# Mutations in an antibody Fv against a structural head protein

The binder, an antibody Fv, covers a surface of strands and loops on its target, a structural head protein. This surface mixes hydrophobic and charged side chains. All structures and binding outcomes described here are computed, not measured.

Target sequence: MSTVAQLSIYVKQFVRLNLKDEDVILTDGEKWNIFVLNKNKLLIRDSDRIVVTTIDYDSFGKIIKIDHSDFVNSSMATDKAYEVLKTYIAHRYGV

Starting Fv: VH: EVKLVESGPELKKPGETVKISCKASGFTFTDYDINWVKQAPGKGLKWMGWIDADKGKTTYADDFKGRFAFSLETSASTAYLQINNLKNEDTATYFCARQDKRDDSLDYWGQGTTLTVSS VL: DIVMTQAPATLSVTPGDRVSLSCRASQSILVVLYWYQQKSHESPRLLLKYAENLASGIPSRFSGSGSGSDFTLTINSVEPEDVGMYYCQNYHNRRITFGGGTKLEIK

This is the structural model for those sequences.
Amino acid sequence: MSTVAQLSIYVKQFVRLNLKDEDVILTDGEKWNIFVLNKNKLLIRDSDRIVVTTIDYDSFGKIIKIDHSDFVNSSMATDKAYEVLKTYIAHRYGV
Amino acid sequence: EVKLVESGPELKKPGETVKISCKASGFTFTDYDINWVKQAPGKGLKWMGWIDADKGKTTYADDFKGRFAFSLETSASTAYLQINNLKNEDTATYFCARQDKRDDSLDYWGQGTTLTVSS
Amino acid sequence: DIVMTQAPATLSVTPGDRVSLSCRASQSILVVLYWYQQKSHESPRLLLKYAENLASGIPSRFSGSGSGSDFTLTINSVEPEDVGMYYCQNYHNRRITFGGGTKLEIK
Repeated sequence: MSTVAQLSIYVKQFVRLNLKDEDVILTDGEKWNIFVLNKNKLLIRDSDRIVVTTIDYDSFGKIIKIDHSDFVNSSMATDKAYEVLKTYIAHRYGV
Repeated sequence: EVKLVESGPELKKPGETVKISCKASGFTFTDYDINWVKQAPGKGLKWMGWIDADKGKTTYADDFKGRFAFSLETSASTAYLQINNLKNEDTATYFCARQDKRDDSLDYWGQGTTLTVSS
Repeated sequence: DIVMTQAPATLSVTPGDRVSLSCRASQSILVVLYWYQQKSHESPRLLLKYAENLASGIPSRFSGSGSGSDFTLTINSVEPEDVGMYYCQNYHNRRITFGGGTKLEIK
């Protein structure tokens, strides 16, 4: 399963659980942030609140579009977005 | 009820020093960053930098490294802009603005302090 | 270093017109773009956040669009009180950059 396919699973869970903005501490101690814009866009932000990835999604959590900052490798940014969402959901709901 | 109130107009001569204050009310001062923005007469907005009201960490725009210093008096919910060795080109209106740490917008601005530097 | 370029420099319009103001970034900034209005002798006022999210208290005739490097502020039906300067602004790497501004005037 591709990282994009894995990311889609967690975005759907994010929507289903009506989750909100929150800081996320990864296992390596890095601080990241999930910011929800207009109930249809997730901004994945680093510790300086720099937007690294945007994820557009529909009301059911289906991903419409993923965009990454030009200042990061897109494969690494997708992996990071997945890690951030996975960590957030796992910490709150044990999944 | 959120307010940023800046100190009054200043008339200075080249070589002097000015200290502009920006007093905040209606919000928790340490939850925001305070930005300073210069607007020369008839010109656009030019970002000078910001100060973290919690930790006092500063970032200066490249054009404002040197004669410009940001500081805080946290107990008074006040930010300061000091300009040393004033030059005629420092003639401008100086705004303070708070930066919302959630969305990074400059959502509330002071009324501006007009500084005139002339011989 | 991100450069924000606004066009046109001046836009002369008739009340009731639908107008669009352009803001272009030298590199992709995703949706990290803010719009401000500054009326004569006033402080700037936040209009839009993250390209399209209307700030509190801003009339619905204002809207924004764009992502990446090309952004537009639209005023659906211009009113006389909309006269003033309009600035786009980006936040990147702890730095803020303003565009040069577009002057909106009634003619």

Numbering runs sequentially along each chain. Initially, light-chain Tyr50 rests on target Phe35, Leu37 and Leu43, and light-chain Leu30 lies against target Val51, Thr54, Asp67, His68 and Ser69. Heavy-chain CDR-H3 meets target Arg45 and Arg49. Each variant is built on and compared with the baseline, the best design so far.

## Light-chain L30I+N93F+R94I

According to the prediction, the L30I+N93F+R94I variant binds worse than the baseline. No reliable pose emerges. The mutations reshape light-chain Leu30, enlarge Asn93 beside target Ile50, and remove the charge that pairs light-chain Arg94 with target Asp48. Their effects cannot be separated.

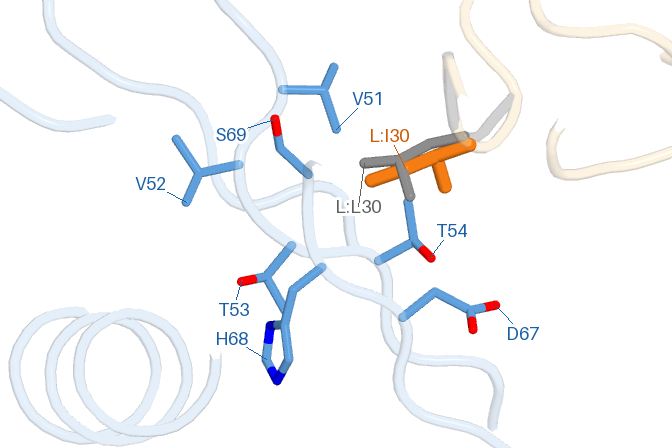
Light-chain L30I, overlaid on the earlier pose near target Val51, Thr54 and His68, with the old side chain gray, the new one orange and target residues blue. In every panel, a dashed line is a polar contact in that particular model; the text counts only contacts that most of the models share.

## Heavy-chain D104Q with light-chain Y50F+N93R

It seems that the D104Q+Y50F+N93R variant binds far more strongly than the baseline, which it replaces. Light-chain Phe50 keeps the hydrophobic contacts of tyrosine but loses its hydrogen bond to target Arg45. Heavy-chain Gln104 now bonds to that arginine and lies against target Arg49, both of which aspartate only grazed. Light-chain Arg93 reaches target Ile50 and Phe71, while light-chain Tyr91 gains contacts with target Asp48 and Arg49. The broader interface plausibly explains the gain.

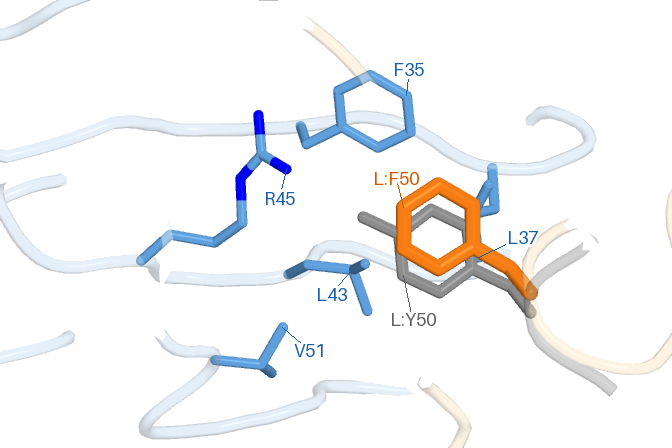
Light-chain Y50F with target Phe35, Leu37, Leu43 and Arg45.

## Heavy-chain K101E+R102K with light-chain H92I

Per the model, K101E+R102K+H92I probably enhances recognition, and it becomes the baseline. Heavy-chain Glu101 keeps the backbone hydrogen bond to target Arg49 and adds a salt bridge. Heavy-chain Lys102 retains the backbone bond to target Arg45 but gives up contacts with target Asp21 and Phe35. Light-chain Ile92 touches target Phe71, as histidine did. Charge complementarity at Arg49 is a likely contributor, though it is not tested alone.

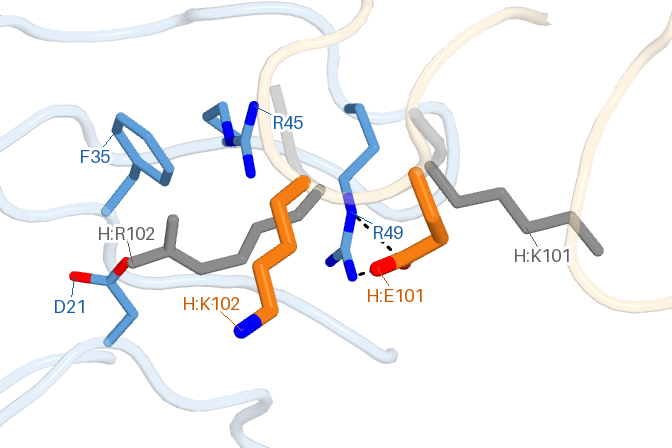
Heavy-chain K101E+R102K with target Asp21, Phe35, Arg45 and Arg49.

## Light-chain L30V+N53V

With L30V+N53V, predicted binding is greatly diminished, and the pose is uncertain. Valine shortens the reach of light-chain residue 30 and cannot reproduce the side-chain hydrogen bonding of light-chain Asn53, a partner of target Asn38. Either change could be responsible.

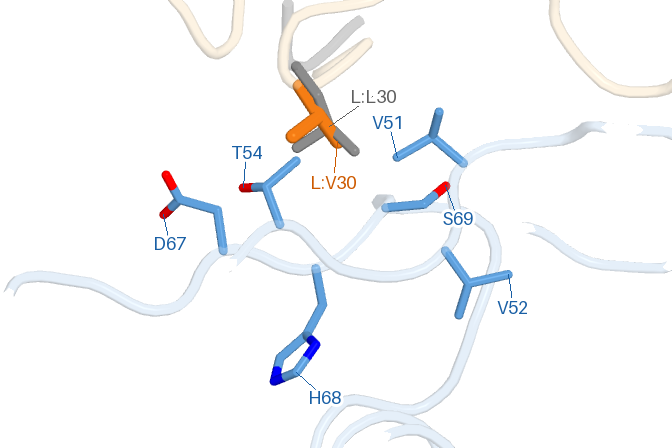
Light-chain L30V with target Val51, Thr54, Asp67 and His68.

## Heavy-chain E101I with light-chain S28I+V32D

Carrying E101I+S28I+V32D, the Fv is predicted to fall far short of the baseline. No dependable pose is found. Heavy-chain Ile101 cannot form a salt bridge with target Arg49, and light-chain Asp32 puts a charge where valine met hydrophobic target Val51. Both could be costly. The replaced light-chain Ser28 only skimmed target Asp70.

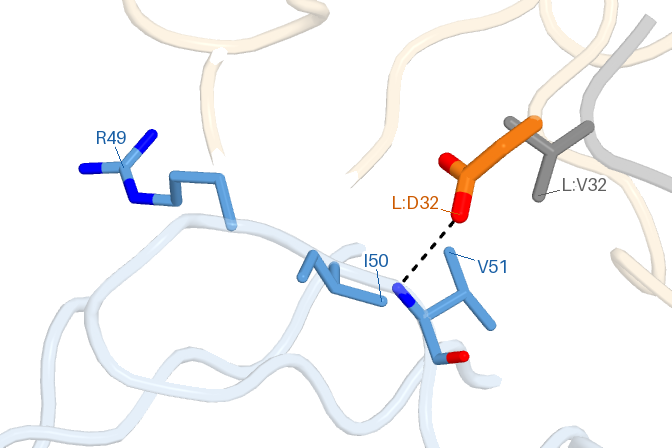
Light-chain V32D with target Arg49, Ile50 and Val51.

## Light-chain L30F

The prediction has the L30F variant binding far worse than the baseline. Phenylalanine touches the same target residues as leucine, plus Ser69, so the contacts do not explain the loss. The rigid ring may fit this CDR-L1 site poorly.

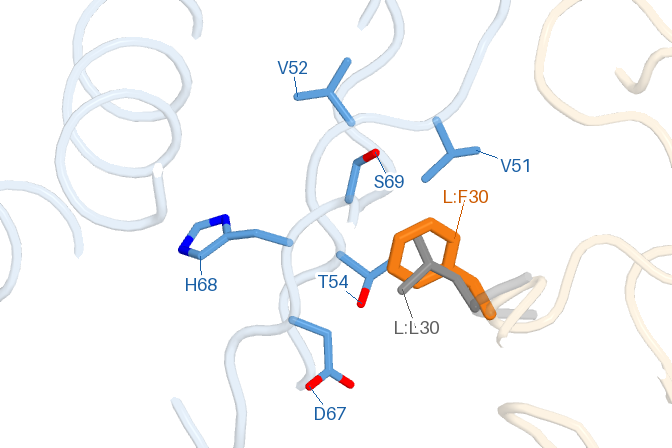
Light-chain L30F with target Val51, Thr54, Asp67, His68 and Ser69.

## Heavy-chain D33L+L106M

In the model, the D33L+L106M variant appears to bind more strongly than the baseline, and both mutations are carried forward. Neither position, in CDR-H1 and CDR-H3 respectively, holds a steady target contact before or after. An indirect effect on loop shape or charge is possible.

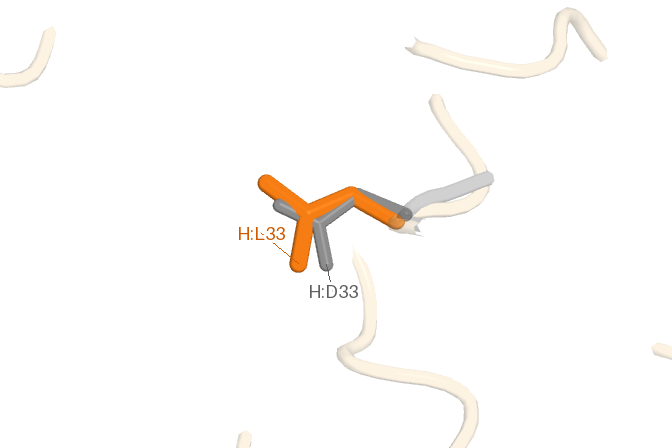
Heavy-chain D33L, with no target residue close enough to draw.

## Light-chain L30S

Per the model, L30S probably impairs recognition severely. Serine trades the broad packing of leucine for a hydrogen bond to target Thr54, and light-chain Ile2 and Gln27 lose touch with target Phe71. A small polar group apparently cannot replace the nonpolar bulk.

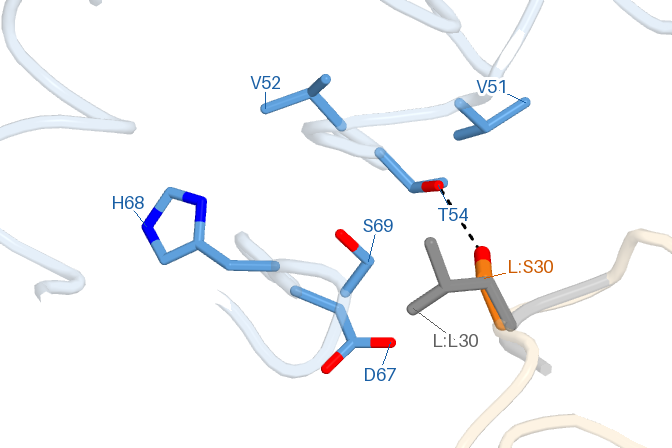
Light-chain L30S with target Val51, Thr54, Asp67 and His68.

## Light-chain Y91H

For Y91H, predicted binding is enhanced, making this the baseline. In CDR-L3, tyrosine bonded to the backbone of target Asp48 and lay against target Arg49 and Ile50, whereas histidine merely brushes Ile50. The improvement belongs to this mutation, but the contacts do not account for it.

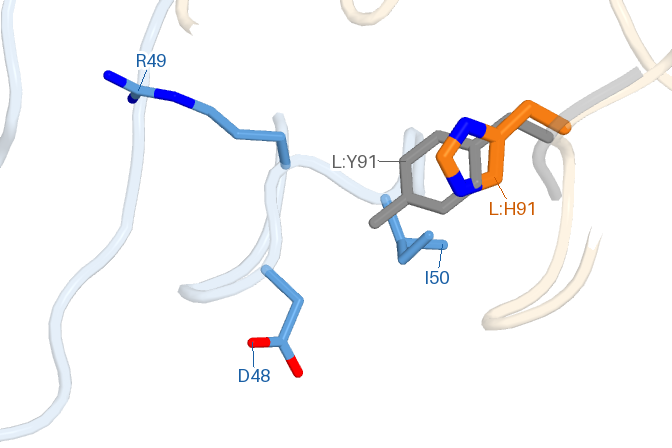
Light-chain Y91H with target Asp48, Arg49 and Ile50.

## Light-chain L30V+R94S

The Fv bearing L30V+R94S is expected to underperform the baseline by a wide margin. Light-chain Val30 touches target Val51 and Asp67 but misses Thr54, His68 and Ser69. Light-chain Ser94 forfeits the salt bridges to target Asp46 and Asp48. A new backbone bond from light-chain Ser28 to target Asp70 apparently cannot compensate.

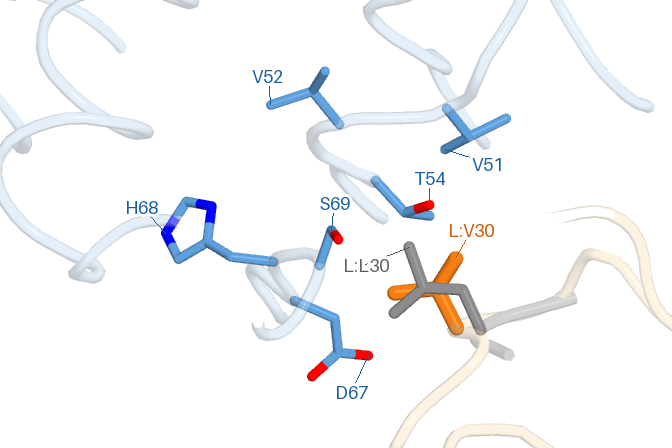
Light-chain L30V with target Val51, Thr54, Asp67, His68 and Ser69.

## Light-chain R93K

According to the prediction, the R93K variant binds much like the baseline, which is retained. Lysine rests on target Phe71 as arginine did, and light-chain Ile92 joins it. Either long, basic side chain seems adequate against this ring.

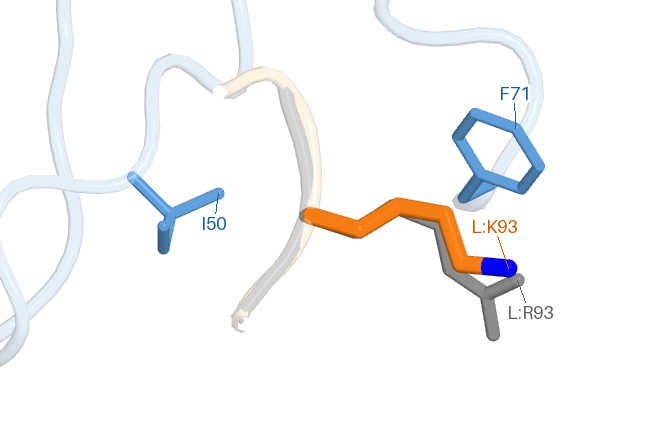
Light-chain R93K with target Ile50 and Phe71.

## Heavy-chain K102P with light-chain V31L+E52Y

The K102P+V31L+E52Y variant seems, computationally, to bind less strongly than the baseline. Light-chain Leu31 extends its contacts from target Lys41 to Leu37 and Leu43, while light-chain Tyr52 exchanges a hydrogen bond to target Asn38 for packing on Lys41. Heavy-chain Pro102 keeps the backbone bond to target Arg45, but neighboring Glu101 loses its backbone bond to target Arg49. The lost polar contacts may outweigh the added packing.

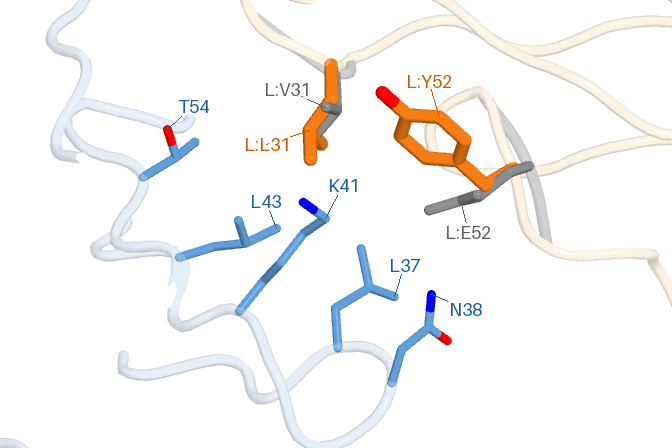
Light-chain V31L+E52Y with target Leu37, Asn38, Lys41 and Leu43.

## Light-chain S28G+L30Y+I92N

Per the model, S28G+L30Y+I92N probably weakens recognition greatly. Light-chain Tyr30 bonds to the backbone of target His68 and Ser69 but leaves Thr54. Light-chain residues 28 and 92 remain marginal contacts. Light-chain Ile2 and Gln27 disengage from target Phe71, and light-chain Val31 from target Lys41, suggesting that CDR-L1 sits differently.

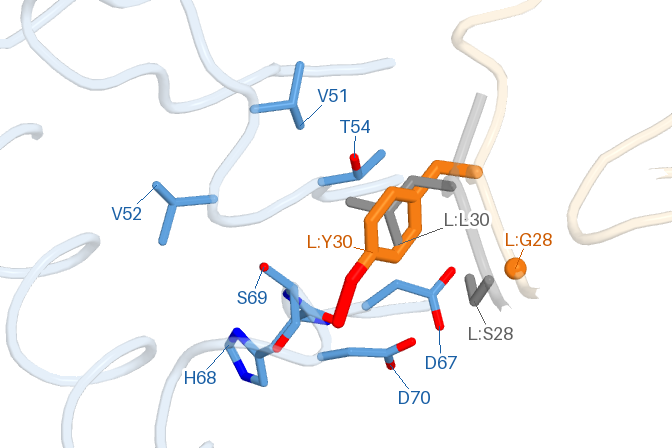
Light-chain S28G+L30Y with target Thr54, His68, Ser69 and Asp70.

## Light-chain L30M+F50P

With L30M+F50P, computed binding is sharply diminished. Light-chain Met30 adds contacts with target Val51 and Val52, but light-chain Pro50 all but vacates the target's Phe35, Leu37 and Leu43 patch. Heavy-chain Lys102 and Asp103 pick up Phe35, and hydrogen bonds to target Asn38 rearrange. Losing the aromatic ring is a plausible cause, although methionine may also contribute.

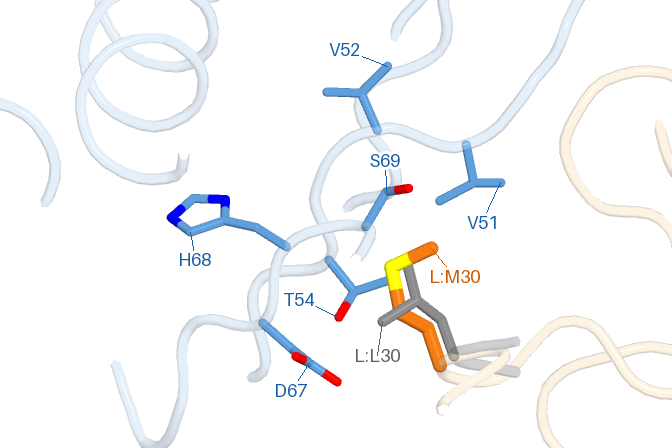
Light-chain L30M with target Val51, Val52, Thr54 and His68.

## Heavy-chain D103N with light-chain S28Y+L30F

Carrying D103N+S28Y+L30F, the Fv is predicted to trail the baseline by far. Heavy-chain residue 103 stays peripheral, and light-chain Tyr28 gains a hydrogen bond to target Asp67. Light-chain Phe30 packs broadly, but light-chain Ile2 and Gln27 lose target Phe71. Since L30F was unfavorable alone, it may suffice to explain this result.

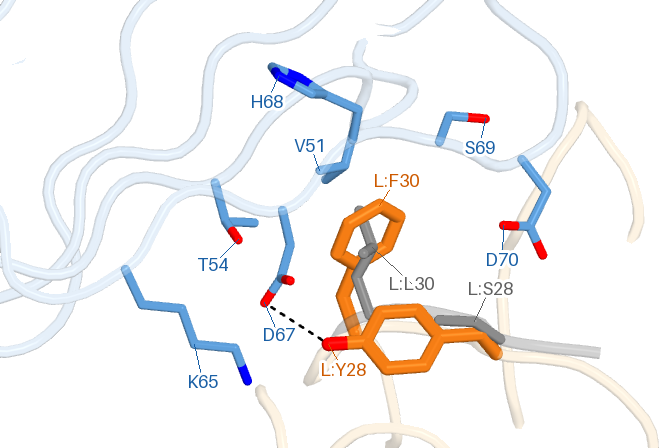
Light-chain S28Y+L30F with target Thr54, Asp67, His68 and Asp70.

## Heavy-chain K102V+D103L with light-chain S28W

According to the prediction, the K102V+D103L+S28W variant binds far worse than the baseline. Heavy-chain Val102 and Leu103 both settle on target Phe35, while light-chain Phe50 loses it. Light-chain Trp28 engages target Asp67 and Asp70, while light-chain Ile2 loses target Phe71. The new contacts may displace more useful ones.

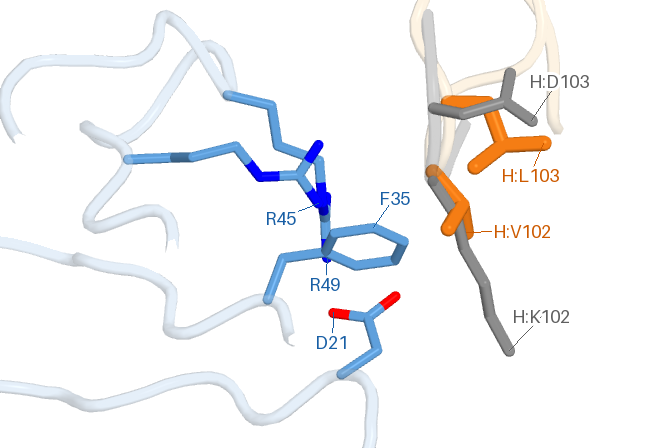
Heavy-chain K102V+D103L with target Phe35, Arg45 and Arg49.

## Light-chain N53S+R94K

It seems from the model that the N53S+R94K variant binds about as strongly as the baseline, so neither mutation is kept. Light-chain Ser53 preserves the hydrogen bond to target Asn38. Light-chain Lys94 keeps the salt bridge to target Asp48, loses that to Asp46 and adds contact with Ile50. Conserving polarity and charge appears sufficient.

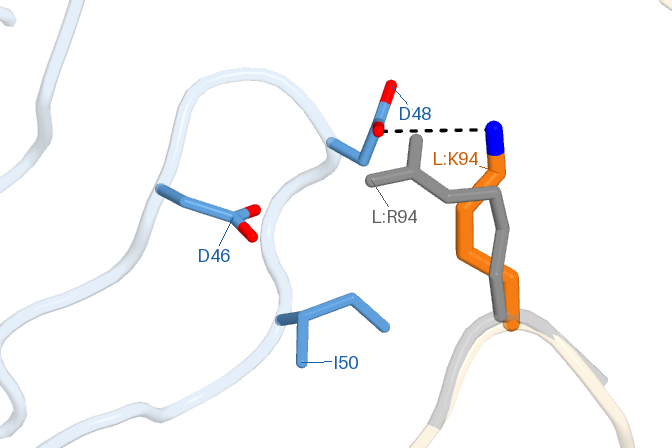
Light-chain R94K with target Asp46, Asp48 and Ile50.

## Final design

The best design is the Y91H variant, which combines heavy-chain D33L+K101E+R102K+D104Q+L106M with light-chain Y50F+Y91H+H92I+N93R. It has a confidently modelled interface and is predicted to bind far better than the starting Fv.

Final Fv: VH: EVKLVESGPELKKPGETVKISCKASGFTFTDYLINWVKQAPGKGLKWMGWIDADKGKTTYADDFKGRFAFSLETSASTAYLQINNLKNEDTATYFCARQDEKDQSMDYWGQGTTLTVSS VL: DIVMTQAPATLSVTPGDRVSLSCRASQSILVVLYWYQQKSHESPRLLLKFAENLASGIPSRFSGSGSGSDFTLTINSVEPEDVGMYYCQNHIRRRITFGGGTKLEIK

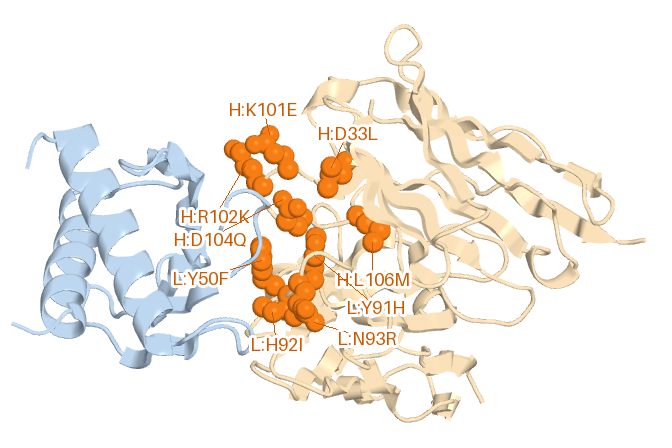
The final complex, with the target pale blue, the binder pale orange and side chains that differ from the start as orange spheres.

## What the predictions favor

The clearest preference is for leucine at light-chain position 30, against target Thr54, Asp67, His68 and Ser69. Every variant replacing it fares worse, although only phenylalanine and serine are tested alone. The predictions also favor an aromatic ring at light-chain 50 over target Phe35, Leu37 and Leu43, and a small hydrophobic residue at light-chain 32 against target Val51.

The polar contacts favor complementary partners: glutamate at heavy-chain 101 and glutamine at 104 for target Arg49, a basic residue at light-chain 94 for target Asp48, and hydrogen-bonding side chains at light-chain 52 and 53 for target Asn38. The backbone of heavy-chain 102 holds target Arg45, and arginine or lysine at light-chain 93 covers target Phe71. Histidine is preferred to tyrosine at light-chain 91, for reasons the contacts leave open.

Changes to avoid include removing these charge pairs, vacating the hydrophobic patch, and pulling light-chain Ile2 and Gln27 away from target Phe71, though most of this evidence comes from combined mutations. Added contacts alone are a poor guide to predicted binding at this site.